# Nanobody mutations at the interface with a PqqD family protein

The target is a PqqD family protein of the HPr-rel-A system from Bowdeniella.

Target sequence: MDRKYSALPWASEFDGSTLWVAPLPQGPVLQLDGVAPSILQVLSESPEPLNVNELIDSLEGAGLPVPEEAHDQVRAFLESAVTYEIVAVTAAG

Starting nanobody, numbered sequentially along the chain: QVQLVESGGGLVQAGGSLRLSCAASGLLSSIKAIGWFRQAPGKEREFVAAIINGFMIEYADSVKGRFTISRDNSKNTQYLQMNSLKPEDTAVYYCAASYSLLVRHPSDWNYWGQGTQVTVSS

All structures and binding outcomes here are computed predictions, and none has been measured.

## 1. Glu58→Gln and Leu102→Arg

The binder's Glu58, in CDR2, rests against target Pro28 and Leu30, while Leu102, in CDR3, only grazes target Thr83 and Tyr84. Binding after both mutations is predicted to be better than that of the starting design, and this design becomes the reference.

Gln58 keeps the old contacts and adds packing and a hydrogen bond with Tyr84. Arg102 hydrogen-bonds to the Thr83 backbone, and binder Met56 loses contact with target Phe77. The new polar contacts may help, but neither mutation can be credited separately.

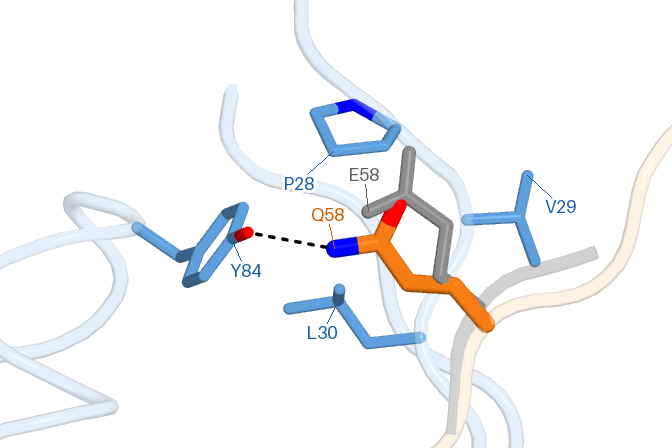
Glu58→Gln beside target Pro28, Val29, Leu30 and Tyr84, with the old side chain gray, the new one orange and target residues blue. In every panel, a dashed line is a polar contact in that particular model; the discussion ignores those that don't recur across predictions.

## 2. His105→Arg

His105, in the binder's CDR3, has no stable contact with the target. With Arg105 in place, predicted binding is about the same, and the reference stands. Arginine also finds no lasting partner, which probably explains why its length and charge matter little here.

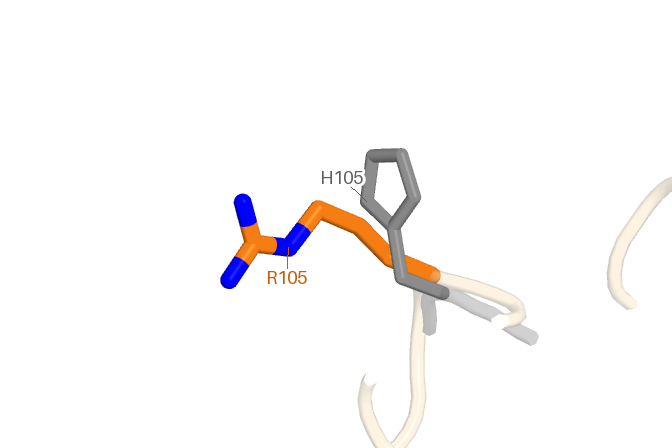
His105→Arg, with no target residue near enough to be drawn.

## 3. Tyr59→Ile and Leu101→Ser

Binder Tyr59, in CDR2, lies against target Trp20. Leu101, in CDR3, covers Glu79, Ser80 and Thr83 on a target helix and hydrogen-bonds to Tyr84 through its backbone. The double mutant is predicted to be a far looser binder than the reference and is dropped.

It has no reliably predicted bound position. Losing either the aromatic ring or the nonpolar leucine could be responsible, and this design cannot separate the two.

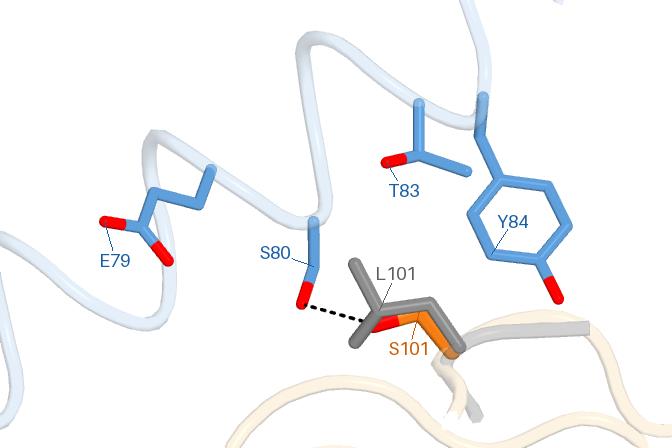
Leu101→Ser beside target Glu79, Ser80, Thr83 and Tyr84.

## 4. Ile57→Phe and Arg102→Tyr

Binder Ile57, in CDR2, packs against Gln31 in a target strand and shares a backbone hydrogen bond with it. Arg102 bonds to the target's Thr83 backbone. The variant is expected to keep roughly the affinity of the reference, so neither mutation is retained.

Phe57 preserves the Gln31 interactions and also reaches Asp33, while Tyr102 packs against Thr83 in place of the hydrogen bond. Both positions may be tolerant, or a gain at one may offset a loss at the other.

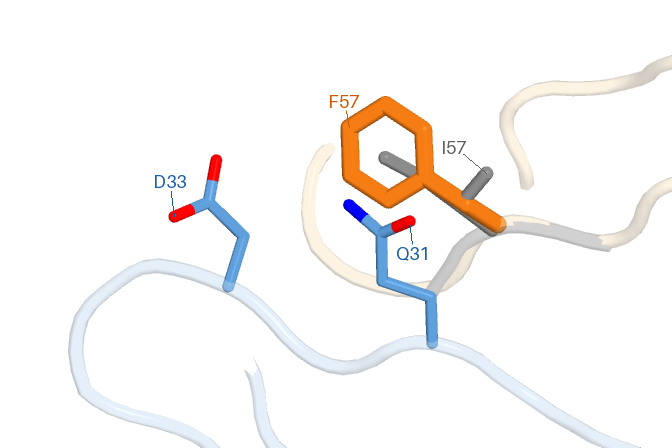
Ile57→Phe beside target Gln31 and Asp33.

## 5. Phe55→Ile

Phe55, in the binder's CDR2, sits among target Gly34, Val35, Gln73 and Phe77, with a backbone hydrogen bond to the Asp33 backbone. With Ile55 installed, the binder is predicted to be about equivalent, and the reference keeps Phe55.

Isoleucine preserves the backbone bond and packs against Ala36 and Phe77, while binder Met56 regains contact with Phe77. This largely nonpolar site appears to accept an aliphatic side chain in place of a ring.

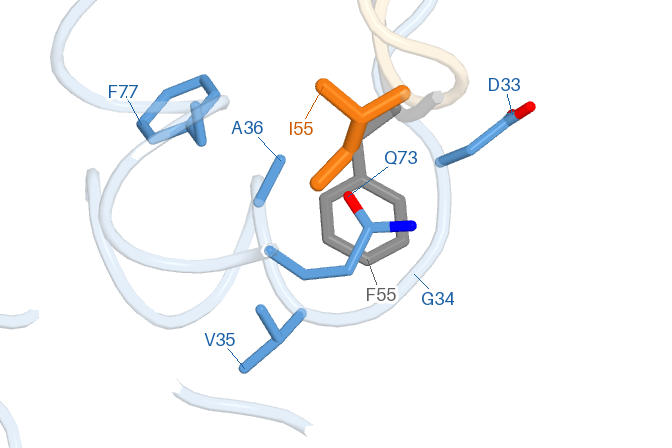
Phe55→Ile among target Asp33, Gly34, Val35, Ala36, Gln73 and Phe77.

## 6. Ile57→Gly

Binder Ile57 holds target Gln31 through both side-chain packing and backbone pairing. Predicted binding after the change to glycine is far worse than that of the reference, and the mutation is rejected.

The complex can no longer be modelled with confidence. Glycine can still form backbone hydrogen bonds, but it removes the packing and makes the chain more flexible. A substantial side chain probably helps hold this segment against the target strand.

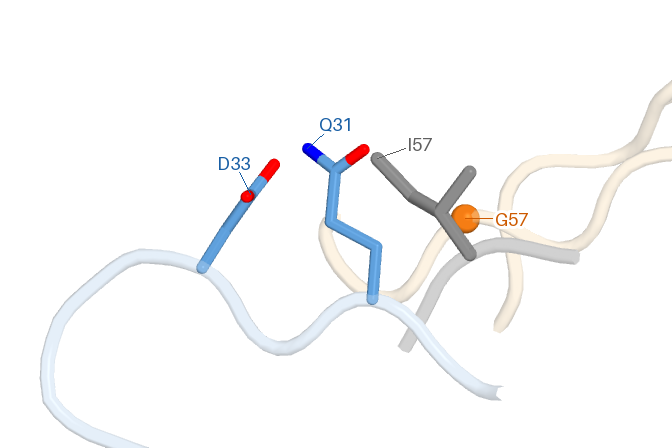
Ile57→Gly beside target Gln31 and Asp33, with the variant overlaid on the reference pose.

## 7. Ile52→Val and Tyr59→Asn

In the binder's CDR2, Ile52 contacts target Tyr84 and Tyr59 contacts target Trp20. With both mutations in place, the binder is modelled as binding far worse, so the reference is unchanged.

Val52 only brushes Ser80 and Tyr84, and Asn59 scarcely reaches Trp20 and Gln31. Binder Phe55 also loses target Val35, although Met56 regains Phe77. The smaller side chains probably leave the target's aromatic rings poorly covered, but each mutation's share is unknown.

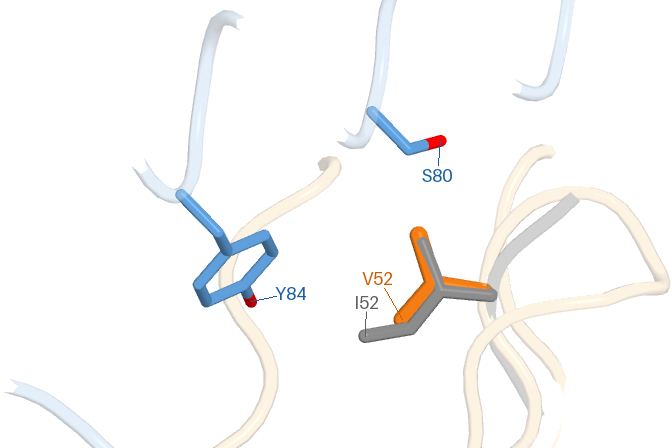
Ile52→Val beside target Ser80 and Tyr84.

## 8. Phe55→Arg

Binder Phe55 pairs with the target's Asp33 backbone and places its ring against Gly34, Val35, Gln73 and Phe77. The arginine variant is predicted to be a much looser binder than the reference and is discarded.

No dependable binding pose emerges. Since isoleucine is tolerated, the missing ring is an unlikely cause. More plausibly, shedding water from a charged group is too costly in these mostly nonpolar surroundings.

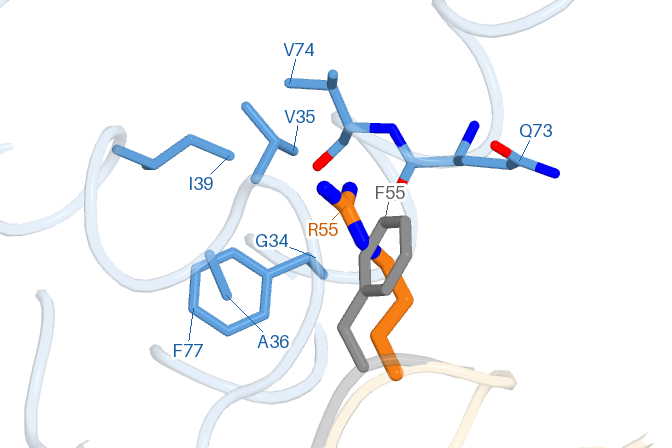
Phe55→Arg near target Gly34, Val35, Ala36, Ile39, Gln73, Val74 and Phe77, with the variant overlaid on the reference pose.

## 9. Leu101→Gly

The side chain of binder Leu101 lies across target Glu79, Ser80 and Thr83, and its backbone bonds to Tyr84. The glycine variant is expected to lose much of its affinity and is not carried forward.

Its placement on the target is uncertain. Leucine probably anchors CDR3 against the helix, and glycine both removes that surface and loosens the loop. Serine may have had a similar effect in design 3, although it is not tested alone.

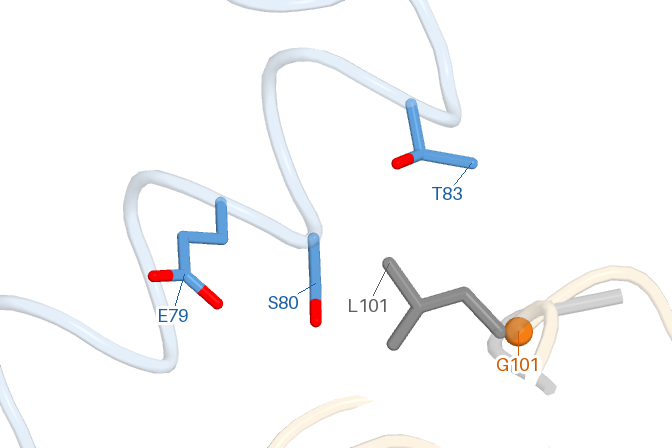
Leu101→Gly beside target Glu79, Ser80 and Thr83.

## 10. Gly54→Val

Gly54, in the binder's CDR2, makes no persistent contact with the target. With Val54 installed, the binder is predicted to be superior, and it becomes the new reference.

Valine packs against Gln73 on a target helix, and the neighbouring binder residue Phe55 gains packing against Asp33 and Ala36. The branched side chain probably fills unused space and may steady the loop so that Phe55 seats more fully.

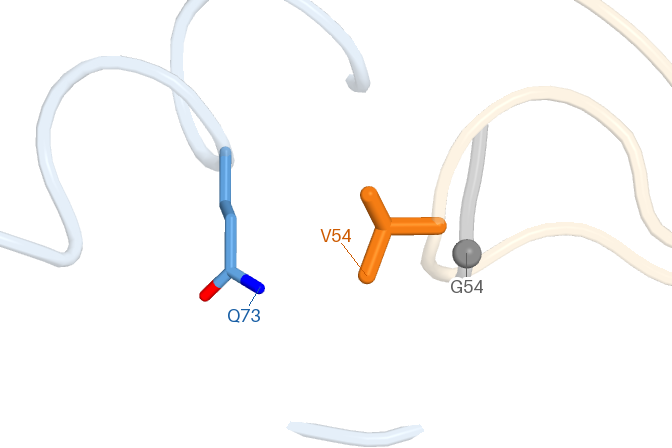
Gly54→Val beside target Gln73.

## 11. Asn53→Arg

Asn53, in the binder's CDR2, packs against target Ala76 and hydrogen-bonds to its backbone. Binding after the change to arginine is predicted to be far worse than that of the reference, which keeps Asn53.

The variant cannot be placed confidently on the target. Arginine can donate hydrogen bonds, but it is probably too long to reproduce the close fit of asparagine's small amide against the helix.

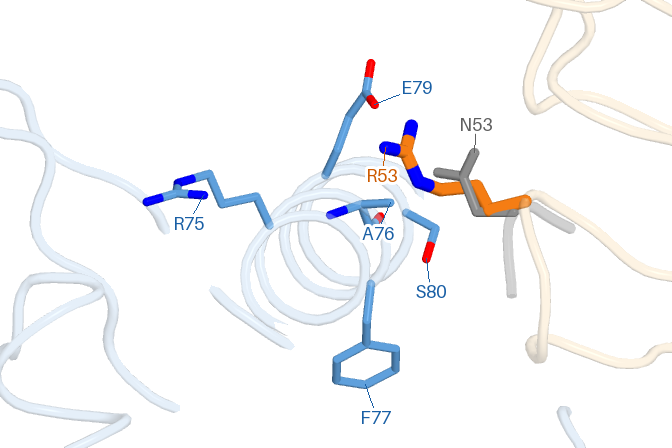
Asn53→Arg near target Arg75, Ala76, Phe77, Glu79 and Ser80, with the variant overlaid on the reference pose.

## 12. Phe55→Tyr

Binder Phe55 now contacts target Asp33, Gly34, Val35, Ala36, Gln73 and Phe77. With tyrosine in its place, the binder is expected to bind about as well, and Phe55 stays in the reference.

Tyr55 retains this packing and the backbone bond to Asp33, and adds a hydrogen bond to Gln73. That bond may merely replace bonds to water, leaving nonpolar packing as the main contribution.

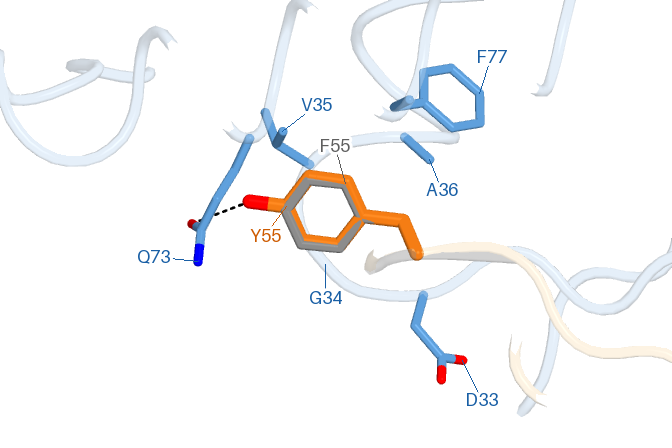
Phe55→Tyr among target Asp33, Gly34, Val35, Ala36, Gln73 and Phe77.

## 13. Tyr59→Trp

Binder Tyr59 rests against Trp20 in a target strand. The tryptophan variant is predicted to be a tighter binder than the reference and replaces it.

Trp59 keeps the Trp20 contact and adds a hydrogen bond to target Gln31. Its indole offers both a broad aromatic face and a hydrogen-bond donor, a combination that likely suits these neighbouring target residues.

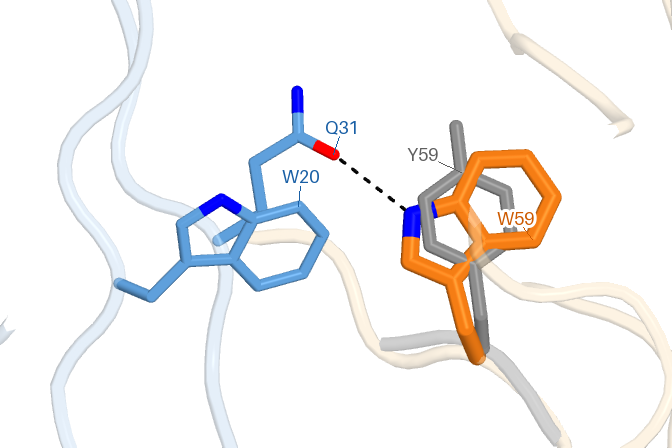
Tyr59→Trp beside target Trp20 and Gln31.

## 14. Asn53→Val

In the current reference, binder Asn53 packs against target Ala76 and hydrogen-bonds to the Ala76 backbone, Glu79 and Ser80. The valine variant is expected to lose affinity and is set aside.

Val53 still touches Ala76 but forms none of those hydrogen bonds. Together with the arginine result, this suggests that the position needs a side chain that is both compact and polar.

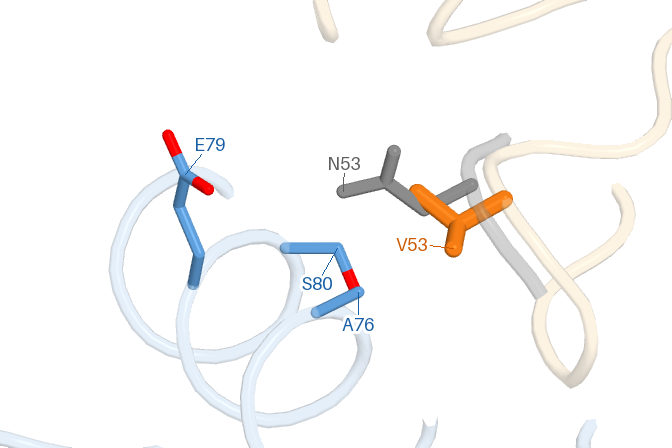
Asn53→Val beside target Ala76, Glu79 and Ser80.

## 15. Gln58→Asp

Binder Gln58 lies against target Pro28, Leu30 and Tyr84 and hydrogen-bonds to Tyr84. With Asp58 installed, the binder is predicted to be roughly equivalent, and the reference keeps Gln58.

The shorter aspartate retains only the Leu30 contact, while binder Met56 gains target Ala81. The contacts do not readily explain the even outcome. It does caution against attributing the gain in design 1 to the Tyr84 hydrogen bond or the removal of a negative charge.

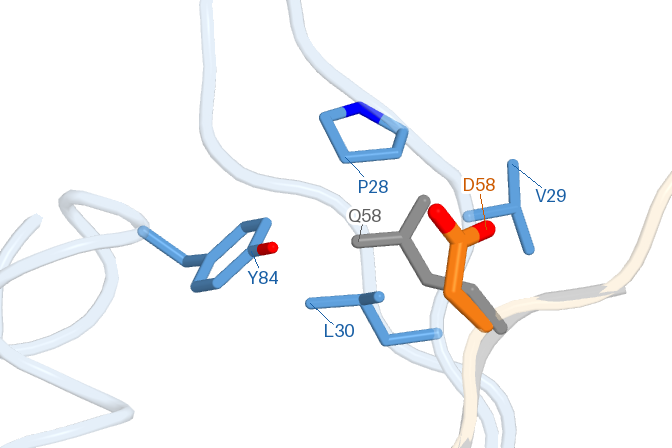
Gln58→Asp beside target Pro28, Val29, Leu30 and Tyr84.

## 16. Trp59→Met

Binder Trp59 packs against target Trp20 and hydrogen-bonds to Gln31. Predicted binding after the change to methionine is worse than that of the reference, so Trp59 is retained.

Met59 loses Trp20 and only grazes Gln31. A flexible nonpolar chain apparently cannot replace the flat ring and its donor group.

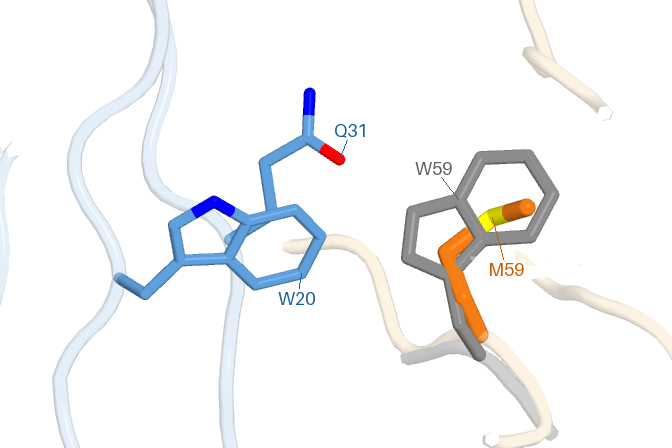
Trp59→Met beside target Trp20 and Gln31.

## Final design and what the target favors

The best design overall is design 13, which carries Gly54→Val, Glu58→Gln, Tyr59→Trp and Leu102→Arg. Its interface is modelled with confidence, and it is predicted to bind far better than the starting nanobody.

Final sequence: QVQLVESGGGLVQAGGSLRLSCAASGLLSSIKAIGWFRQAPGKEREFVAAIINVFMIQWADSVKGRFTISRDNSKNTQYLQMNSLKPEDTAVYYCAASYSLRVRHPSDWNYWGQGTQVTVSS

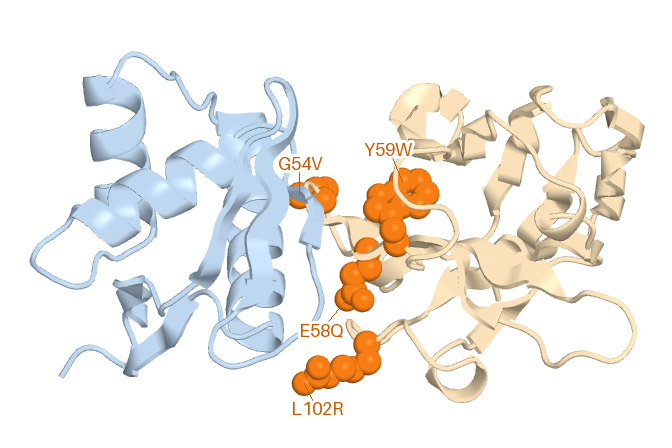
The final complex, with the target pale blue, the binder pale orange and the side chains that differ from the start shown as orange spheres.

CDR2 carries most of the modelled interface, pairing its backbone with target Gln31 and Asp33. The predictions favor a compact polar asparagine at binder position 53, valine over glycine at 54, and an uncharged, largely nonpolar residue at 55, where Phe, Ile and Tyr all serve. They also favor a substantial side chain at 57, tryptophan at 59 against target Trp20 and Gln31, and leucine at 101 in CDR3 against the target helix.

Other binder contacts are not tested individually. Lys32 forms a salt bridge with target Glu79, Ile52 touches Tyr84, Met56 packs against Leu30, Leu32, Ser80 and Tyr84, and framework Lys64 meets Trp20. Binder positions 58 and 105 appear tolerant, as may be 102, which has no stable contact in the final model.

The predictions argue most strongly against arginine at binder position 53 or 55, glycine at 57 or 101, and the paired reductions in size at 52 and 59 or at 59 and 101. Valine at 53 and methionine at 59 are also disfavored. An added hydrogen bond does not assure a predicted gain, so the models favor preserving close packing and backbone pairing first, then extending side chains toward nearby target surface.